Engineer: The target is HybE, a [NiFe]-hydrogenase assembly chaperone from a Rhodocyclales bacterium: MAVRIFAQDPSPQVEQAFRRIEAERMAGLPFCNAALRVEAVGFSLHDDQWLGALVTPWTLNLLLLPARAETWIGAPEGRRLMIAYPAGEFAFLGGEEEEIGEYLACPLFAAMAQFDDQQTARLTAHASLIALLQGSAVPAHDPGKVESPSRRRLFVPGS

The starting design is a 64-residue minibinder: MKKIIKFIKKLIKIAKKDPKEAEKEVEEFLDKFEKEEKDSSESSQIYPLLKIIIRVILRLLQNQ

Predicted complex (target, then binder):
Amino acid sequence: MAVRIFAQDPSPQVEQAFRRIEAERMAGLPFCNAALRVEAVGFSLHDDQWLGALVTPWTLNLLLLPARAETWIGAPEGRRLMIAYPAGEFAFLGGEEEEIGEYLACPLFAAMAQFDDQQTARLTAHASLIALLQGSAVPAHDPGKVESPSRRRLFVPGS
Amino acid sequence: MKKIIKFIKKLIKIAKKDPKEAEKEVEEFLDKFEKEEKDSSESSQIYPLLKIIIRVILRLLQNQ
Repeated sequence: MAVRIFAQDPSPQVEQAFRRIEAERMAGLPFCNAALRVEAVGFSLHDDQWLGALVTPWTLNLLLLPARAETWIGAPEGRRLMIAYPAGEFAFLGGEEEEIGEYLACPLFAAMAQFDDQQTARLTAHASLIALLQGSAVPAHDPGKVESPSRRRLFVPGS
Repeated sequence: MKKIIKFIKKLIKIAKKDPKEAEKEVEEFLDKFEKEEKDSSESSQIYPLLKIIIRVILRLLQNQ
């Protein structure tokens, strides 16, 4: 498994990878929602990792990508890591794609058929990131600012 | 899940147009959601976030 370190917002590379997946593996499948397109949402640095959301015609995931080699803890494909955020503990699954190397994905929607437009999906993705990082706390004063929680906890998954 | 996305689409329509109605609708929706939460333990990872997501969406729509 190859680890790519991103010094800048990885959104272009994430979109490139998943547009390729769409073209090669997903095109024409009945569960792909034609009203939606691949779009990375809200990638920013949190605890030396790139955290963002990914809208696709078939899923909505939160993604983590490496920002520093020293802090990256990955999972082999098919394995999961439990990561603590203000909103609770979430399972992230290991993945790897040519354009982005290793990444972690937390599925929020396993099917996207209920969305009928990109704007609603994007809004949901953006709100999910804020919800994850904020938890039950109300944002202090600035609605355009996303506060990063100070800590991440790594848990060995039980099965 | 149909109900949640349908409600989000409703909020998109009313959040700026009638902010007090939107706030009322959010609280009513979330009250119904809480009453149903004792049911089956759905294993989707979005369910712990859903109440927060709805409140965040309302805030985002009203600040546009």

Where do they meet?

Analyst: The binder's helix 3 lies along the target helix spanning Leu123 to Gln134 and reaches strand residues Phe90, Leu108 and Phe109. Its helix 1 meets the target's loop from Gln114 to Asp116, plus Thr120 and Leu123. Every structure and outcome here is a computational estimate, not a measurement.

Engineer: Each swap goes into the best binder so far, the baseline. How does Ile53→Tyr alter the interaction?

Analyst: It is predicted to weaken it greatly. Ile53 rests against the target's Ala127 and Ser128, whereas the variant has no reliable docking position. Such small target residues let the helices approach closely, probably leaving no room for a tyrosine ring.

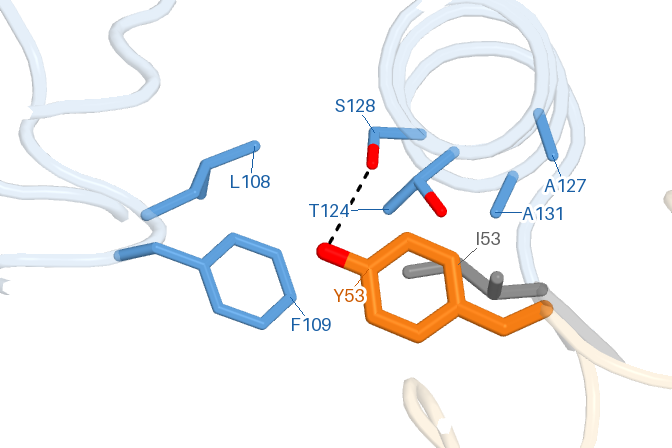
Ile53→Tyr near the target's Ala127 and Ser128, with the old side chain gray, the new one orange and target residues blue. These views use one predicted model apiece and draw its polar contacts as dashes; a bond that most other predictions lack is treated as absent in the text.

Engineer: Does Lys9→Arg/Gln45→Glu/Leu60→Phe/Leu61→Asp leave binding unchanged?

Analyst: No, predicted binding falls sharply, and the complex cannot be modelled with confidence. In the baseline, Lys9 forms a salt bridge with the target's Asp116, Gln45 hydrogen-bonds to the backbone of Ala91, and both leucines cover Leu123. Putting charge against Leu123 could be costly, but no single swap can be blamed.

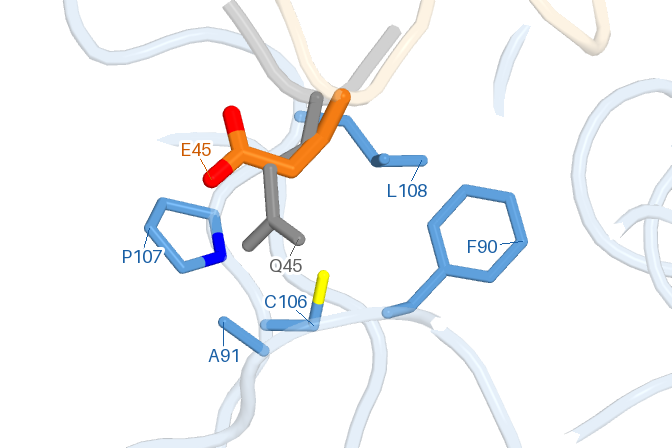
Gln45→Glu beside the target's Phe90, Ala91 and Cys106.

Engineer: What would you anticipate from Ile52→Leu?

Analyst: Essentially no change in predicted binding. Leucine touches the target's Ala131 and Gly135 as isoleucine does, and the binder's Val56 also reaches Ala131. This patch seems to accept either branching pattern. The baseline keeps isoleucine.

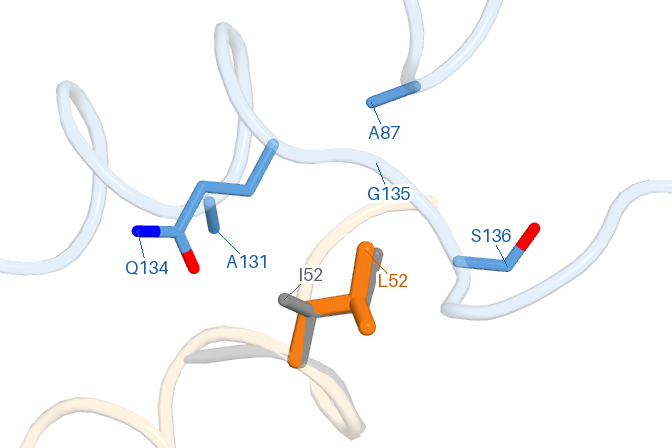
Ile52→Leu near the target's Ala131 and Gly135.

Engineer: I'm worried Met1→Tyr/Ile12→Leu/Leu60→Arg/Asn63→Met might wreck binding. Should I be?

Analyst: Yes, it is predicted to worsen badly. Leu60 nestles among the target's Leu123, His126, Ala127 and Ile130, but arginine keeps only Leu123. Position 12 loses Leu123, and the binder's Arg59 loses its hydrogen bond to Gln134. Position 63 makes no lasting contact either way. There are gains, including Tyr1 reaching the target's Ala110 and Lys9 bonding to the Gln114 backbone, but the thinner cover on the target helix may outweigh them.

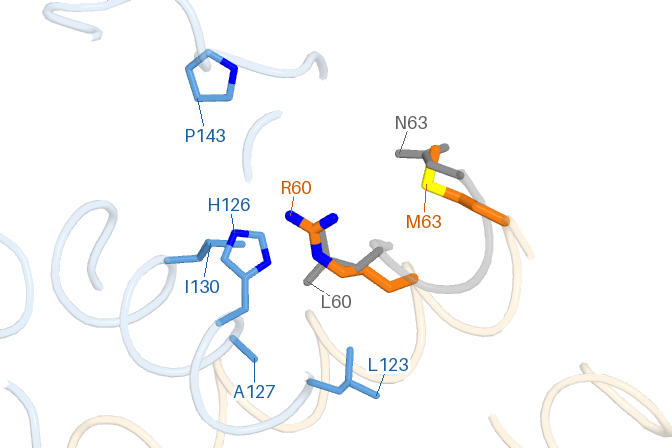
Leu60→Arg and Asn63→Met, with the target's Leu123, His126, Ala127 and Ile130.

Engineer: Claim: the Leu49→Asn variant binds better than the baseline. Agree or disagree?

Analyst: Disagree; it is computed to bind far worse. Leu49 bridges the target's Phe90 and Ala131, linking strand and helix, while the variant finds no convincing placement. Asparagine probably brings an amide into a greasy spot where it lacks hydrogen-bond partners.

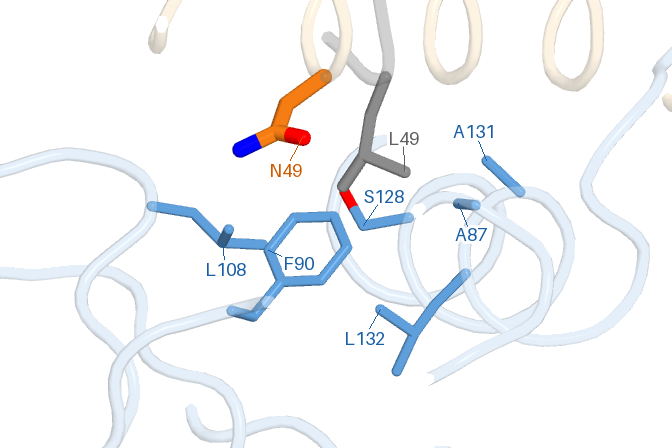
Leu49→Asn among the target's Phe90, Leu108 and Ala131.

Engineer: Would the binder bind better or worse after Val56→Met?

Analyst: Much worse, by prediction. Both residues touch the target's Ala127 and Ile130, so the contacts don't explain it. Perhaps the long, flexible methionine fits poorly where a compact side chain suffices.

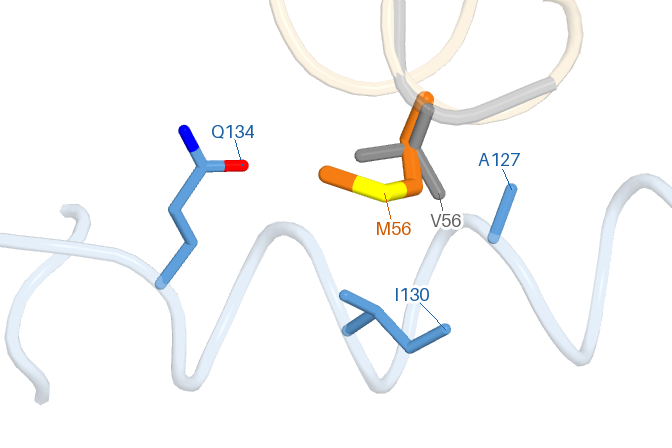
Val56→Met beside the target's Ala127, Ile130 and Gln134.

Engineer: Describe what Lys51→Pro does to the interaction.

Analyst: It enhances the predicted interaction, and this variant becomes the baseline. Neither residue at this helix 3 position makes steady contact with the target. However, the binder's Ser44 gains a hydrogen bond to the backbone of the target's Leu108. Proline restricts the backbone, so it may reshape the early part of the helix and help position the preceding loop.

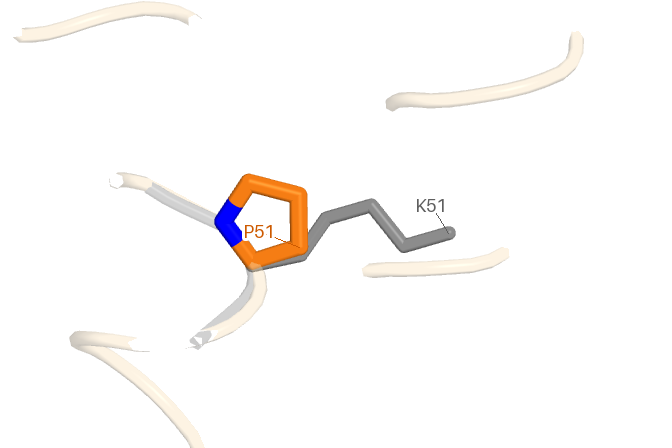
Lys51→Pro, with no target residue close enough to draw.

Engineer: Is binding the same after Ile5→Tyr/Gln45→Met/Ile57→Tyr/Leu60→Ala?

Analyst: No, the computed drop is large, with no trustworthy arrangement of the two chains. In the baseline, Ile5 sits against the target's Phe109, Gln114 and Phe115, and Ile57 against Leu123 and Ala127. Tyrosines might crowd both sites. Methionine also lacks Gln45's polar amide, and alanine lacks Leu60's reach. Any of these could contribute.

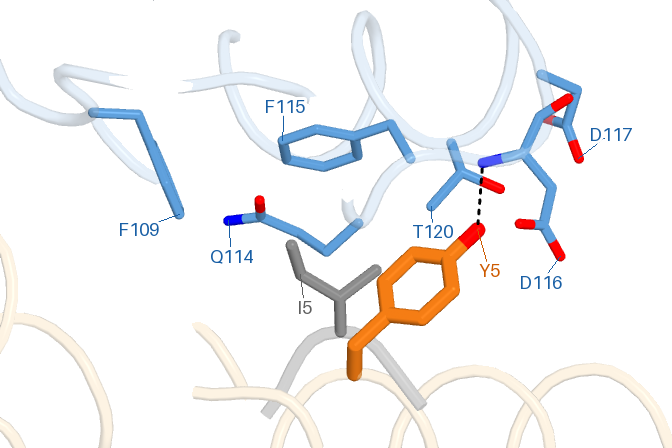
Ile5→Tyr near the target's Phe109, Gln114 and Phe115.

Engineer: And what would you expect from Gln45→Ser alone?

Analyst: A decline in predicted binding. Gln45 lies against the target's Phe90 and Ala91 and hydrogen-bonds to the Ala91 backbone. Serine only grazes Phe90 and Pro107, and the neighbouring Ser44 loses its bond to Leu108. Serine is polar too, but it seems too short to fasten this loop to the strands.

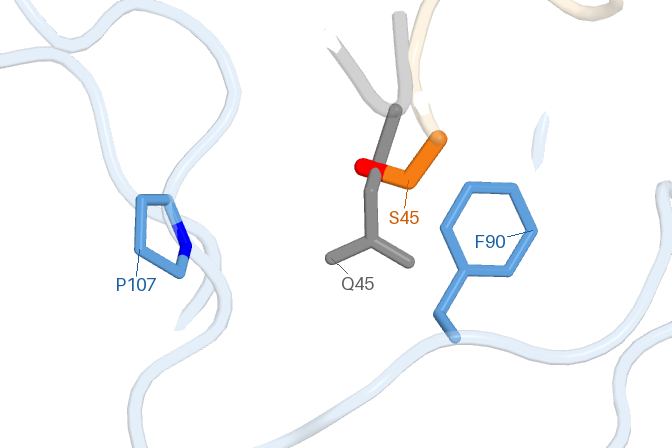
Gln45→Ser with the target's Phe90 and Pro107, the old binder laid onto the new pose.

Engineer: Should I fear for binding with Ile5→Phe/Ile46→Val/Ile57→Glu/Leu61→Lys?

Analyst: Yes, it is expected to suffer heavily, and the variant's position on the target is uncertain. Ile57 and Leu61 both shield the target's Leu123, so charges there plausibly spoil a hydrophobic patch. But the ring at position 5 and the shortening of Ile46, which lies on Leu108 and Phe109, come in the same package.

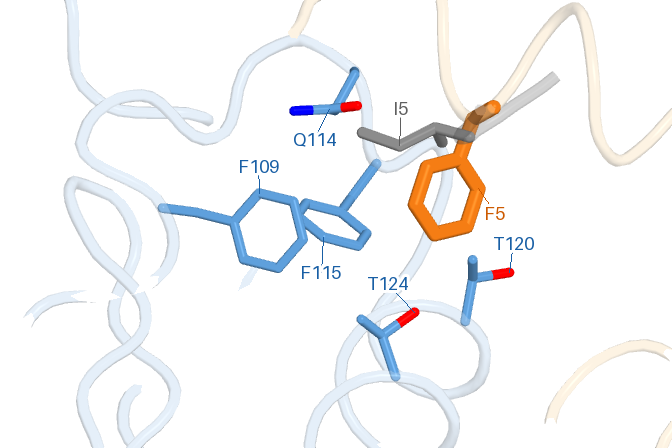
Ile5→Phe beside the target's Phe109, Phe115 and Thr120.

Engineer: Suppose I claim Lys9→Phe/Ile12→Phe/Leu49→Gly/Ile57→Phe beats the baseline. Do you agree?

Analyst: I disagree; the prediction is far worse, with no dependable bound structure. Phenylalanine cannot make Lys9's salt bridge to the target's Asp116, and rings replace both isoleucines flanking Leu123. Glycine removes the side chain between Phe90 and Ala131 and tends to loosen helices. That fits the asparagine result at position 49, though the causes here are entangled.

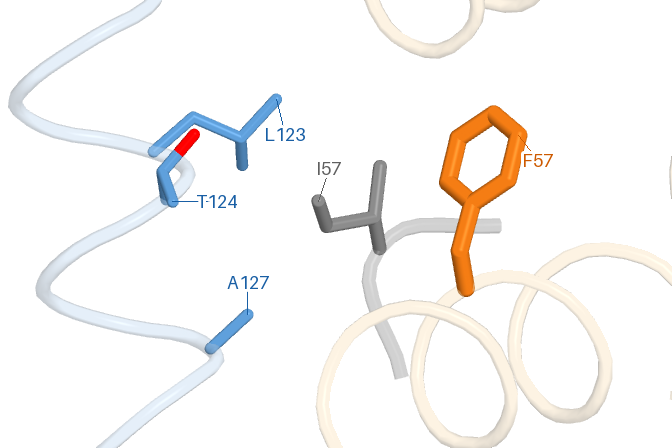
Ile57→Phe near the target's Leu123, Thr124 and Ala127, the variant laid onto the earlier design's pose.

Engineer: Better or worse after Ile8→Gln?

Analyst: Far worse, according to the prediction. Ile8 only brushes the target's Thr120 and Thr124. Glutamine instead touches Phe109 and hydrogen-bonds to Gln114, but the binder shifts: Met1 and Ile5 leave Phe109, and Lys2 leaves Gln114. Ile8 may help hold helix 1 in place, and a new hydrogen bond apparently cannot repay that displacement.

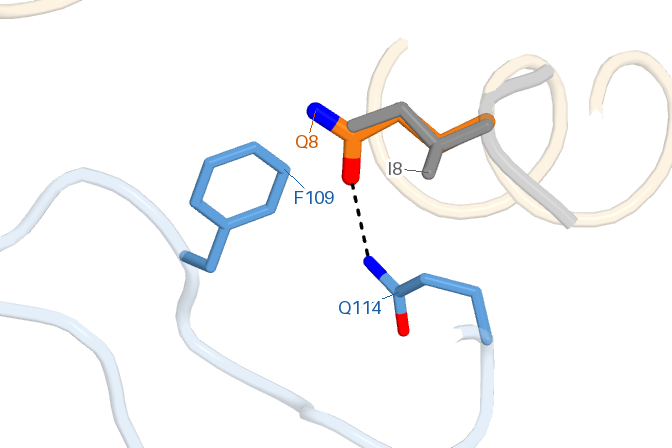
Ile8→Gln with the target's Phe109 and Gln114, the old binder laid onto the new pose.

Engineer: How does Met1→Ser/Lys6→Asn/Ile52→Leu/Val56→Thr affect the interaction?

Analyst: It strengthens the modelled interaction, making this the new baseline. Ser1 still touches the target's Phe109, and Asn6 skims Gln114, where lysine had no steady contact. Leu52 adds Ala87 to Ala131 and Gly135. Thr56 keeps Ala127 and Ile130, and unlike methionine it is about valine's size.

Elsewhere, the binder's Ile4 reaches Phe109, Lys9 bonds to the Gln114 backbone, and Gln45 forms a backbone-to-backbone hydrogen bond with Pro107. Ile53 loses Ala127 and Leu60 loses His126. Ile52→Leu alone was about neutral on the starting design, and no swap can take individual credit here.

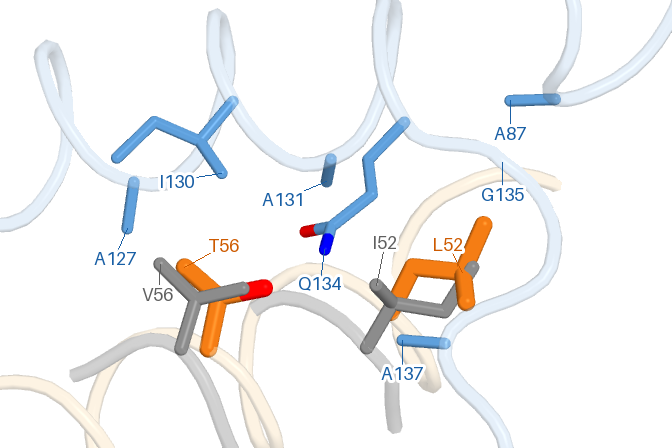
Ile52→Leu and Val56→Thr beside the target's Ala87, Ala127, Ile130, Ala131 and Gly135.

Engineer: Does Ile46→Val by itself leave binding unchanged?

Analyst: Yes, about unchanged in the prediction. Valine keeps isoleucine's contacts with the target's Leu108 and Phe109, so the extra carbon seems dispensable. That suggests the other swaps drove the loss in the earlier combination containing it, although the baseline differed. Ile46 stays.

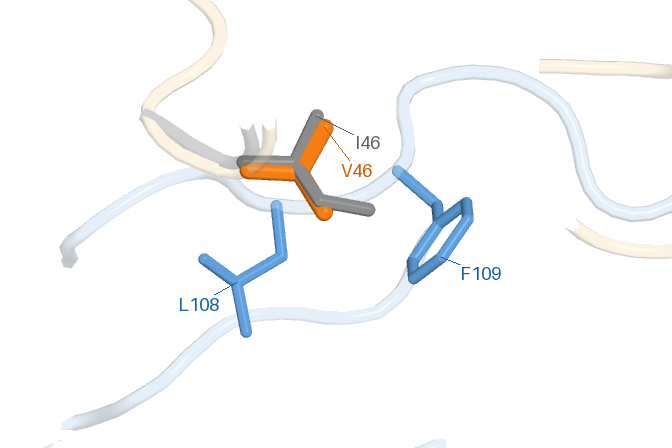
Ile46→Val against the target's Leu108 and Phe109.

Engineer: What outcome would you anticipate for Lys9→Gln/Gln45→Arg/Leu52→Lys/Ile57→Val?

Analyst: A computed decline. Gln9 trades the salt bridge for a hydrogen bond to the backbone of the target's Asp116, keeps the Gln114 bond, and touches Phe115 and Thr120. Arg45 makes none of glutamine's strand contacts, while Ser44 loses its Leu108 bond and Ile46 loses Phe109. Lys52 gives up Gly135, and Val57 hardly reaches Leu123 and Ala127, though Leu60 regains His126. The loosened loop echoes Gln45→Ser, making it a plausible but unproven cause.

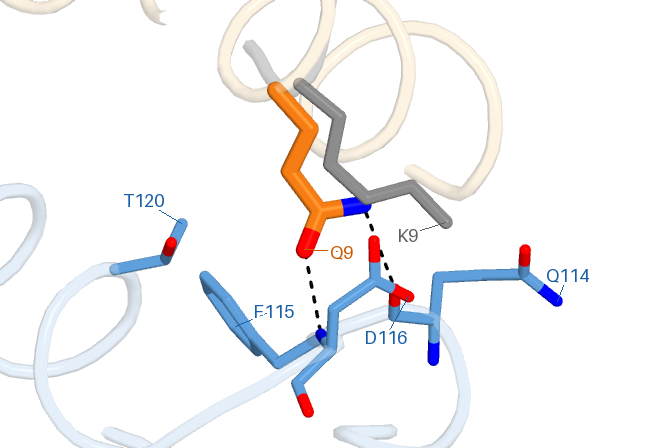
Lys9→Gln with the target's Gln114, Phe115, Asp116 and Thr120.

Engineer: Lys2→Glu reverses a charge. Should that worry me?

Analyst: No, it is predicted to leave binding about the same. Both side chains lean on the target's uncharged Gln114, and neither forms a salt bridge, so the sign probably matters little. The baseline keeps lysine.

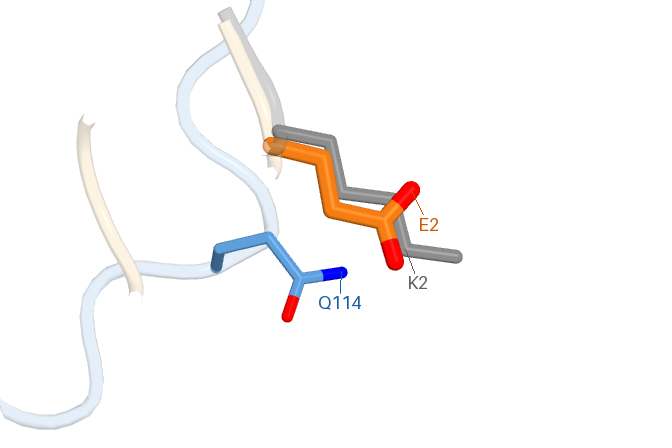
Lys2→Glu next to the target's Gln114.

Engineer: Which design comes out best overall?

Analyst: The one carrying Met1→Ser/Lys6→Asn/Lys51→Pro/Ile52→Leu/Val56→Thr, which has a confidently modelled interface and is predicted to bind better than the start: SKKIINFIKKLIKIAKKDPKEAEKEVEEFLDKFEKEEKDSSESSQIYPLLPLIIRTILRLLQNQ

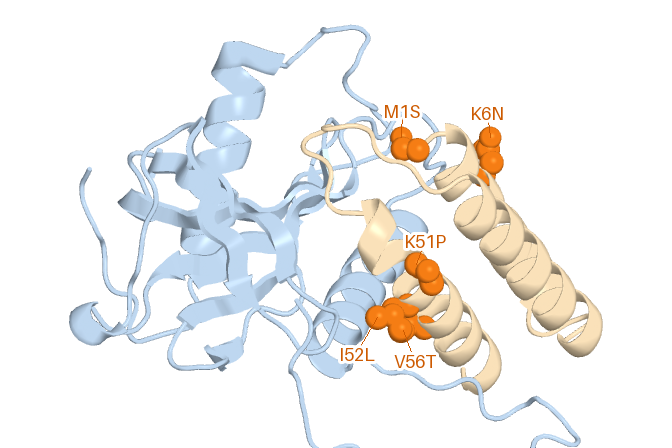
The final complex, with the target pale blue, the binder pale orange and the side chains that differ from the start as orange spheres.

Engineer: So what does this target want from a binder?

Analyst: The predictions favor a close, mostly hydrophobic fit along helix 3: leucine at binder position 49 against the target's Phe90 and Ala131, isoleucine at 53, and compact valine or threonine at 56. Position 46 accepts isoleucine or valine, and 52 isoleucine or leucine. Aliphatic residues at 12, 57, 60 and 61 cover the target's Leu123, though the evidence for them comes from combined swaps.

They also favor a loop fastened to the target's strands by the binder's Ser44 and Gln45, apparently helped by Pro51. On helix 1, the best design keeps Ile5 against the target's Phe109 and Phe115, Ile8 as a likely support, and Lys9 paired with Asp116, while position 2 tolerates either charge. They argue against bulk at 53 or 56, polar amides at 8 or 49, shortening Gln45 and, less certainly, placing charges over the target's Leu123.